# Editing a minibinder against a Bacillales hydrolase

An aspartate on a strand near the N-terminus marked the site on this target, a hydrolase from Bacillales. It shared the surface with a phenylalanine, several aliphatic side chains and other acidic groups.

Target sequence: MGFDILLYGKDNTIVEFYELNQSLHNEIFNANKLWRSYQELRKMSEYYRTDEEYIGSSLINLIEDLKKYKMFISKNKQVEYQEFIDKISNPQIFKISVGSD

Starting minibinder, 93 residues: SPTWDAILRLVKEARRAIRALRRLSLAGRFTGEYDRLLARLRRAVRALERIARTATDPLARRVARVLADKHARIRRAFRRARRTGEPGPFPPQ

Here is the predicted structure of the unmutated complex.
Amino acid sequence: MGFDILLYGKDNTIVEFYELNQSLHNEIFNANKLWRSYQELRKMSEYYRTDEEYIGSSLINLIEDLKKYKMFISKNKQVEYQEFIDKISNPQIFKISVGSD
Amino acid sequence: SPTWDAILRLVKEARRAIRALRRLSLAGRFTGEYDRLLARLRRAVRALERIARTATDPLARRVARVLADKHARIRRAFRRARRTGEPGPFPPQ
């Protein structure tokens, strides 16, 4: 199971589906990292209870949180982590909806 | 899009049912309410499966299939918990 992320274009049309798998989620949200200090990123910390929407400033801030947090991601996950950033940073994406359970 | 509206509604319904099933399973309450929630989840899964077969939008078909399969696996786990009387398949982290 993983995070199900729907990516919306500027006309509120769904243009992409992305699954944040559990391995990458665990890498981001482990007990020994400072993810709790990142206001938008931390909202996705519950693998089984996340229901969040990121639009406008909250999406921009999530992307910035992810970029700042990249230094804490292990080398073997760096490519997959960057791909996630790239996916939601696409200028055609105006909103994402994150849901898990 | 009516298709996307249906997918989003069904996922919301499924998630709501799953959260209730999780609470009941952890409390050991395998009652008629539990069985009604399993049925609700099954109906949502079947509706997603139908969208996966029939939608004209290829992205909608793919998303409906992924979500249907995921929620069907979750439903089977809650059915096993019902059968065994043990708390459900809840996720350690």

Every structure and outcome here came from a computational view of the interface, not from laboratory measurement.

On binder helix 1, W4 lay against target I14, I18 touched target D101, and R15 formed a salt bridge with target D4. On helix 3, L59, V63 and V66 covered target I14, V15 and F17, K70 also paired with D4, and I74 met target M1. Each variant was made from, and compared with, the best design up to that point, called the working design.

## Variant 1: W4→M and R19→M

Both edits fell on binder helix 1, where W4 rested on target I14 and R19 grazed target R49, T50, D51 and S100. The pair was computed to be strongly unfavorable, and no reliable binding arrangement emerged. Losing the broad indole ring or a positive charge near acidic residues could have been responsible. The starting design was retained.

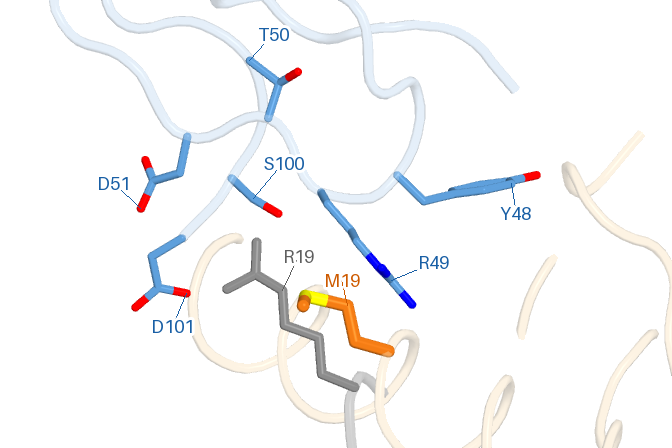
The binder edit R19→M, with the old side chain gray, the new one orange, and target residues including R49, T50, D51 and S100 blue. Each close-up shows one of several predicted models, with close polar atoms joined by dashes; the text goes by what most predictions agree on, which may be fewer bonds.

## Variant 2: V66→Y and H71→F

On binder helix 3, V66 touched target F17, while H71 had no consistent partner. This variant outperformed the starting design in silico. Y66 lay against target D4, F17 and E19 and hydrogen-bonded to both acids, F71 brushed target D101, and binder K70 gained a salt bridge to D101. Tyrosine plausibly suited an aromatic patch bordered by carboxylates, although neither edit was tested alone. Both were carried forward.

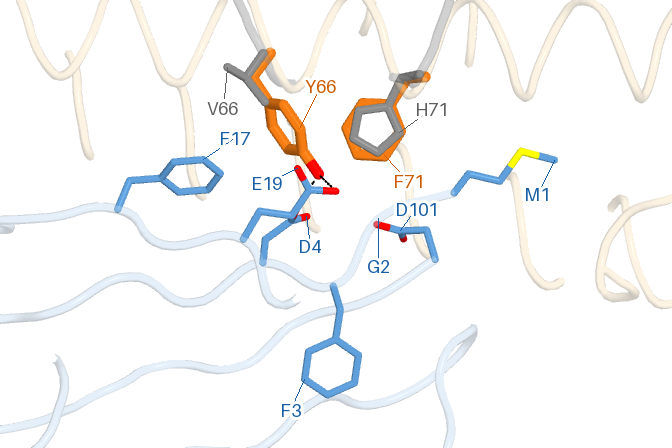
The edits V66→Y and H71→F, with target D4, F17, E19 and D101.

## Variant 3: L8→V and Y66→F

These edits shortened binder L8, which met target I14 from helix 1, and removed the hydroxyl through which Y66 bonded to target D4 and E19. The result was expected to be a much weaker binder. It could not be placed on the target with confidence, so reduced nonpolar contact and lost hydrogen bonds remained only possible causes. Neither edit was kept.

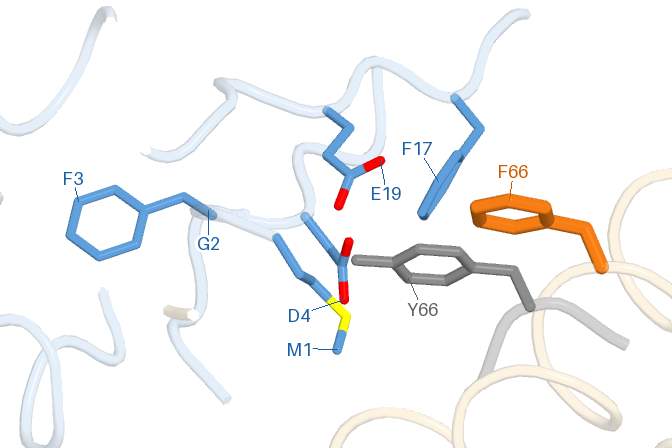
The edit Y66→F, with target D4, F17 and E19.

## Variant 4: E49→R and L67→F

Binder E49, on helix 2, made no lasting target contact, and L67, on helix 3, only skimmed target D4. Together the edits were computed to be favorable, and both entered the working design.

F67 settled against target D4 and F17, whereas the new arginine found no partner. Binder R19 and K70 gained hydrogen bonds to the backbones of target Y48 and G2, respectively, and binder R22 came to rest on Y48. The Y66 hydrogen bond to target E19 disappeared, as did contacts from binder I18 and F90. The larger ring may have filled spare room, but a longer-range effect of the charge reversal could not be excluded.

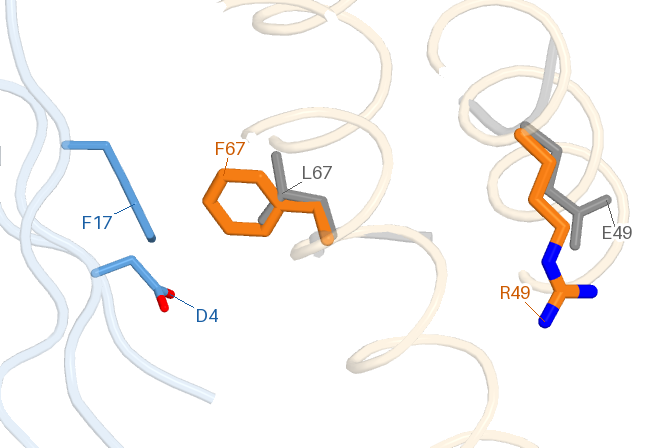
The edits L67→F and E49→R, with target D4 and F17.

## Variant 5: L26→A

L26 sat on binder helix 1 without a regular contact across the interface. The alanine variant was expected to be a stronger binder, and it became the working design. A26 also lacked a partner, but binder V63 reached target L6, and R22 replaced R19 in bonding to the backbone of target Y48, close to the like charge of target R49. Binder R15 lost a hydrogen bond to the backbone of target S100. These indirect shifts did not clearly explain the gain.

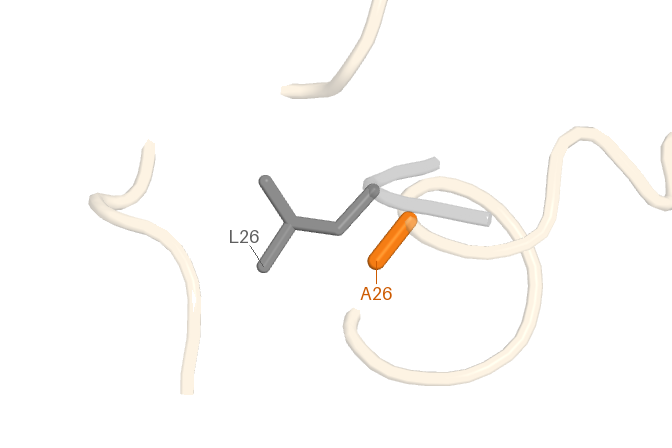
The edit L26→A, with no target residue near enough to be drawn.

## Variant 6: R15→Y and F71→Y

From helix 1, binder R15 formed salt bridges with target D4 and D101 and lay against G99; F71, on helix 3, just reached D101. This variant underperformed the working design by a wide margin in silico and was dropped. Both tyrosines made only glancing contacts, and binder K70 lost its hydrogen bond to target G2. Removing the positive charge between two aspartates was a likely cause, though the edit at 71 may have contributed.

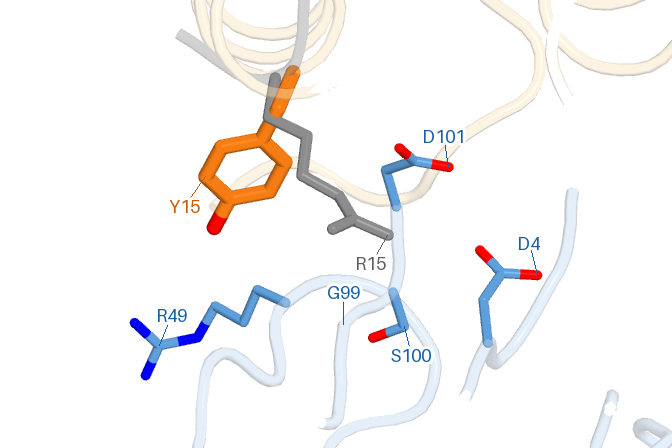
The edit R15→Y, with target D4, R49, G99, S100 and D101.

## Variant 7: R15→M and Q93→Y

Methionine replaced the binder arginine that bridged target D4 and D101, and tyrosine replaced the C-terminal Q93, which leaned on target R49. The combination was computed to be highly unfavorable and was discarded. No dependable complex was predicted. Methionine offered length without charge, which again suggested a need for the salt bridges, but its effect was not separated from that of Y93.

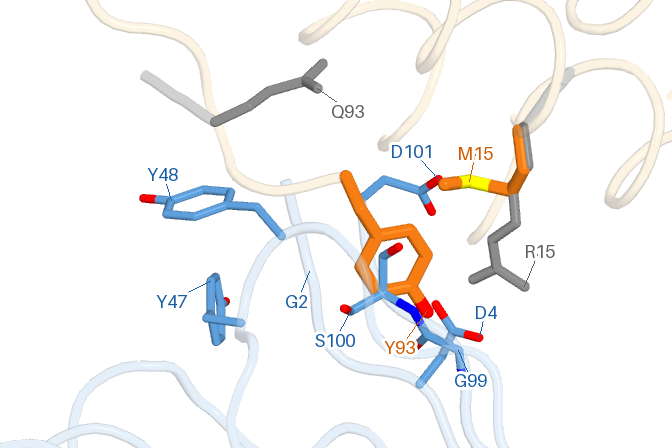
The edits Q93→Y and R15→M laid onto the earlier design's pose, with target D4, Y47, Y48 and D101.

## Variant 8: L59→M and P89→N

Binder L59, on helix 3, covered target I14, V15 and E16, and P89, in the C-terminal loop, touched target M1. A much weaker binder was expected from these edits, so the working design stood. M59 only brushed its neighbors and N89 had no stable contact. Binder R62 lost its hydrogen bond to target F17, and V63 left target L6. New hydrogen bonds from helix 1 to the target backbone apparently did not offset the looser packing.

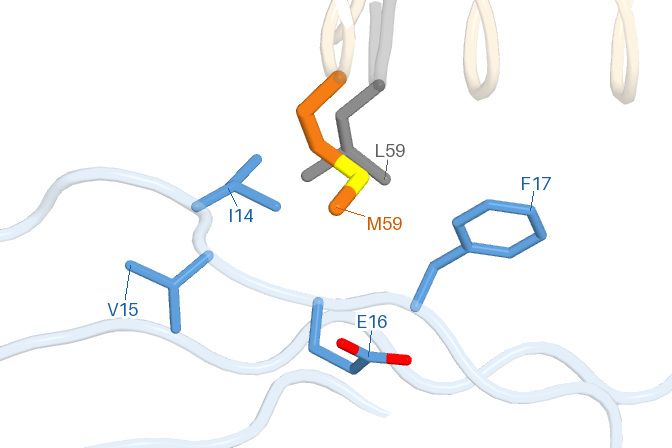
The edit L59→M, with target I14, V15, E16 and F17.

## Variant 9: R62→Y and Q93→E

On helix 3, binder R62 paired with target E16 and hydrogen-bonded to the backbone of F17; the terminal Q93 lay against target R49. The variant performed about as well as the working design in silico and was not adopted. Y62 rested on F17 without either polar link, while E93 added a salt bridge to target R49. A loss and a gain may have cancelled, or both edits may have mattered little.

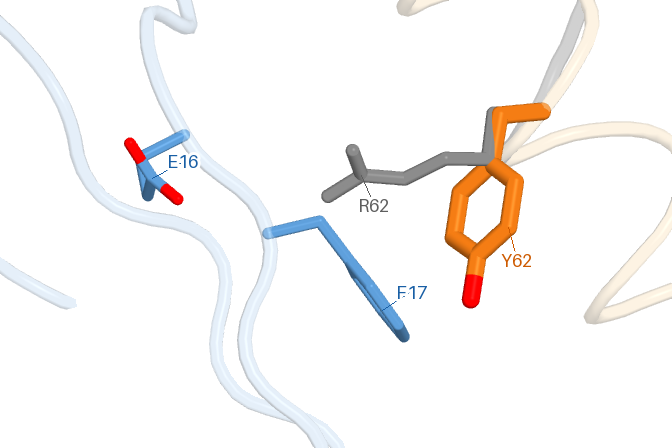
The edit R62→Y, with target E16 and F17.

## Variant 10: K70→I

Binder K70 extended from helix 3 to form salt bridges with target D4 and D101, hydrogen-bond to the G2 backbone and touch M1. This single edit was computed to be strongly unfavorable and was rejected. I70 retained only the M1 contact. A short, branched hydrocarbon presumably could not replace an ammonium group that served two carboxylates and the backbone at once.

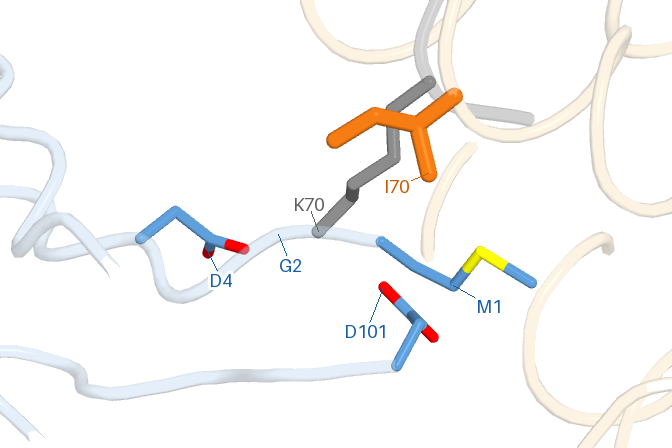
The edit K70→I, with target M1, G2, D4 and D101.

## Variant 11: L59→R

Arginine took the place of the helix 3 leucine that lay across target I14, V15 and E16. In silico, the variant greatly underperformed the working design, and leucine stayed. R59 hydrogen-bonded to the V15 backbone but gave up the packing, and the links from binder R62 to target F17 and from V63 to target L6 were lost. A close nonpolar fit seemed to count for more than a positive charge, even beside E16.

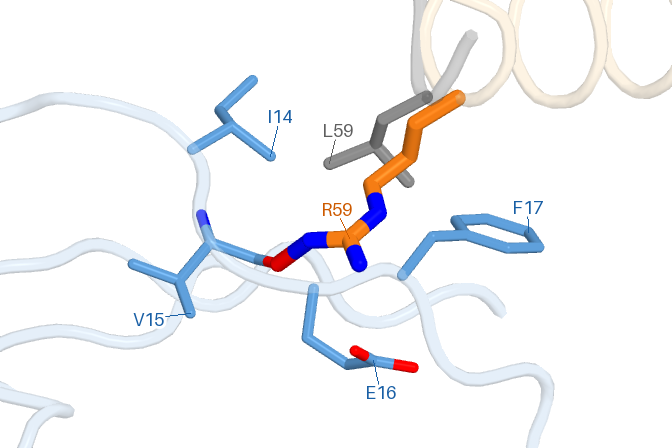
The edit L59→R, with target I14, V15, E16 and F17.

## Variant 12: Y66→F

This edit removed only the hydroxyl of binder Y66, which rested against target D4, F17 and E19. The variant was expected to be a far weaker binder and was set aside. F66 touched the same residues, so the contacts did not explain the drop. The hydroxyl may have suited the neighboring carboxylates, although its earlier hydrogen bonds were no longer evident in the working design.

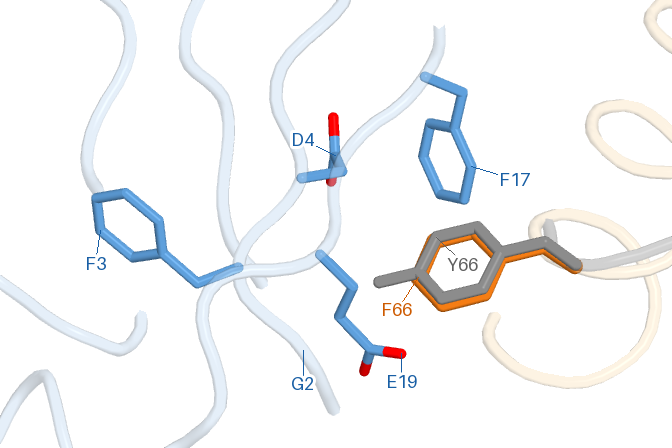
The edit Y66→F, with target G2, F3, D4, F17 and E19.

## Variant 13: R22→L and Y66→F

Binder R22, on helix 1, lay on target Y48 and bonded to its backbone, near the like-charged target R49; Y66 contacted target D4, F17 and E19. The two edits were computed to be very unfavorable and were not retained. L22 still met Y48 but lacked the hydrogen bond, F66 left D4, and binder K70 no longer lay against target M1 and G2. Since Y66→F alone had been costly, little could be concluded about the leucine.

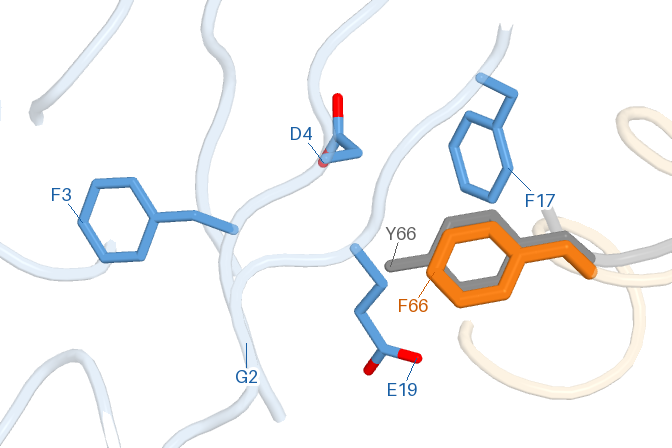
The edit Y66→F, shown with target D4, F17 and E19.

## Variant 14: R15→H and F90→K

Binder R15 linked target D4 and D101, while F90, in the C-terminal loop, nestled among target M1, Y48 and D101. This variant underperformed heavily in silico, leaving the working design unchanged. H15 hydrogen-bonded to D101 but formed no salt bridge, and K90 scarcely reached Y48. Binder P92 picked up contacts with target Q22 and Y47. Either the shorter, mostly neutral histidine or the loss of the loop's aromatic ring could have caused the decline.

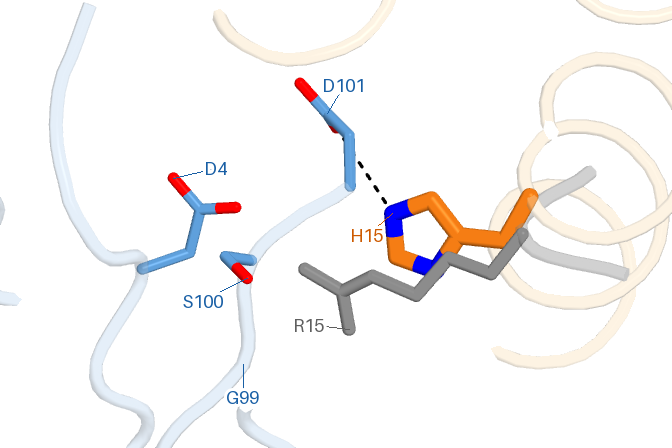
The edit R15→H, with target D4, G99, S100 and D101.

## Variant 15: L8→E and R22→F

On binder helix 1, L8 touched target I14, and R22 held target Y48 through packing and a backbone hydrogen bond. The edited design was expected to be a much weaker binder and was not taken further. E8 traded I14 for contact and a hydrogen bond with target Y8, while F22 stayed on Y48 without the bond. Placing a carboxylate by a nonpolar patch on an acidic target was probably costly, though F22 may have shared the blame.

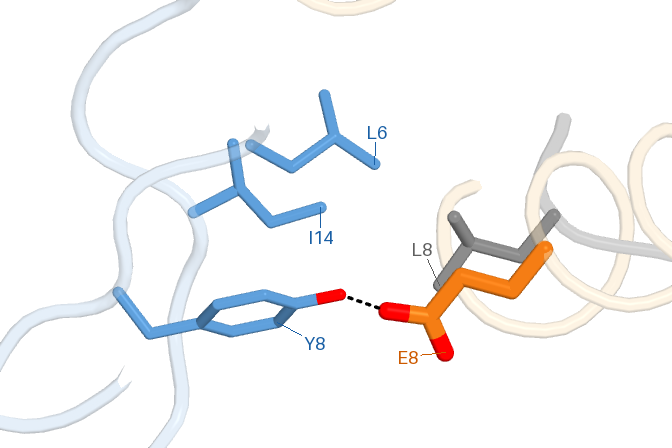
The binder edit L8→E, with target L6, Y8 and I14.

## Variant 16: R62→K and Y66→F

Both edits lay on binder helix 3, where R62 engaged target E16 and the F17 backbone, and Y66 covered target D4, F17 and E19. The pair was computed to be strongly unfavorable and was dropped. K62 merely grazed F17, F66 kept the ring's contacts, and binder K70 lost its packing against target D101. The missing hydroxyl could have sufficed, so lysine's own cost remained uncertain.

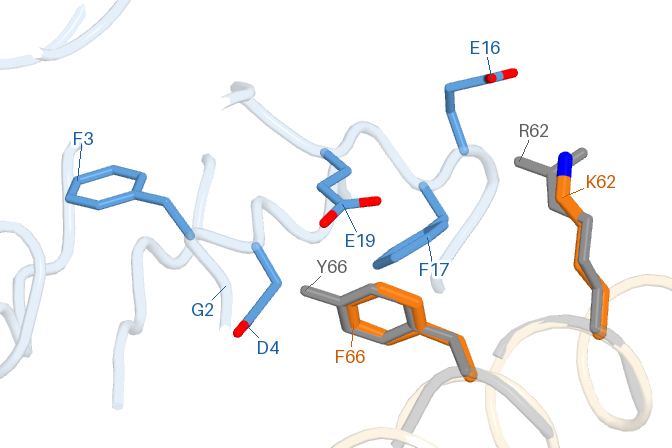
The edits Y66→F and R62→K, with target D4, E16, F17 and E19.

## Variant 17: R15→K and P89→D

Lysine replaced binder R15, the partner of target D4, G99 and D101, and aspartate replaced the loop proline that touched target M1. The variant fell far short of the working design in silico, and neither edit was kept. Despite its charge, K15 lay against D101 without either salt bridge, and D89 had no regular partner. Binder R22 also lost its bond to target Y48. Arginine's reach and broad guanidinium group may have been needed, but the edit at 89 confounded that reading.

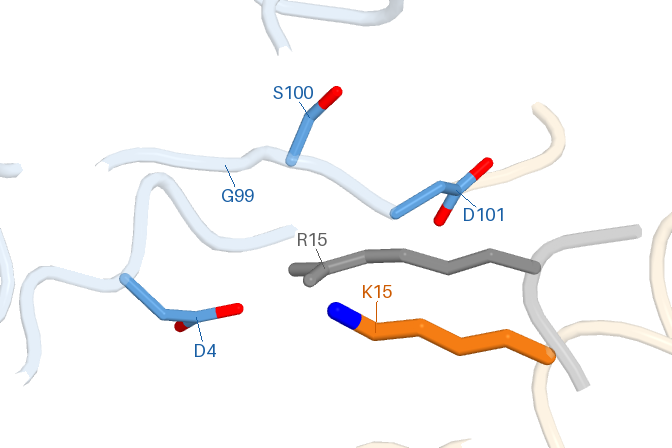
The edit R15→K, with target D4, G99, S100 and D101.

## The design with L26→A, E49→R, V66→Y, L67→F and H71→F

Variant 5 was the best design overall and was expected to be a much stronger binder than the start, with a confidently predicted interface.

Final sequence: SPTWDAILRLVKEARRAIRALRRLSAAGRFTGEYDRLLARLRRAVRALRRIARTATDPLARRVARYFADKFARIRRAFRRARRTGEPGPFPPQ

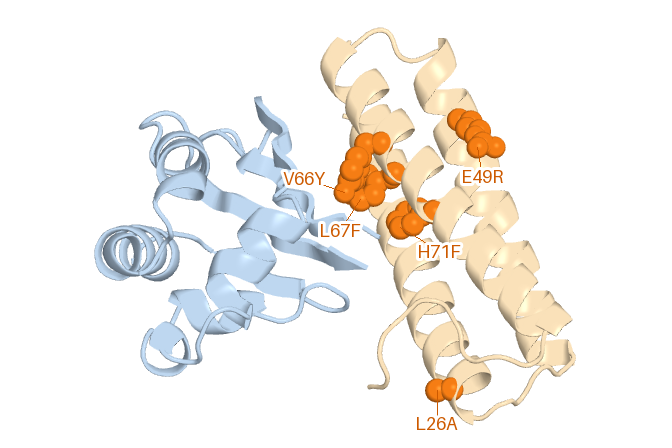
The whole final complex, with the target pale blue, the binder pale orange and the side chains that differ from the start as orange spheres.

## What the predictions favored at this site

The predictions favored long, positively charged binder side chains facing target D4 and D101: lysine at 70 and arginine at 15. A single edit supported K70, whereas every replacement of R15 came with a second edit. Beside target F17 and its acidic neighbors, they favored tyrosine at 66, hydroxyl included. Phenylalanine at 67 fitted the same patch, although its contribution was never isolated.

Nonpolar packing flanked this charged center. Leucine at binder position 59 suited target I14, V15 and E16, with W4 and L8 also covering I14, and V63 meeting target L6 and F17. Binder P89 and F90 lay against target M1, and R22 engaged target Y48, but these were changed only in paired edits. Positions 62 and 93 tolerated a joint change to tyrosine and glutamate.

The clearest edits to avoid, as computed, were isoleucine at 70, arginine at 59 and phenylalanine at 66. With less certainty, the predictions also argued against replacing R15 or putting polar side chains at binder positions 8, 89 and 90.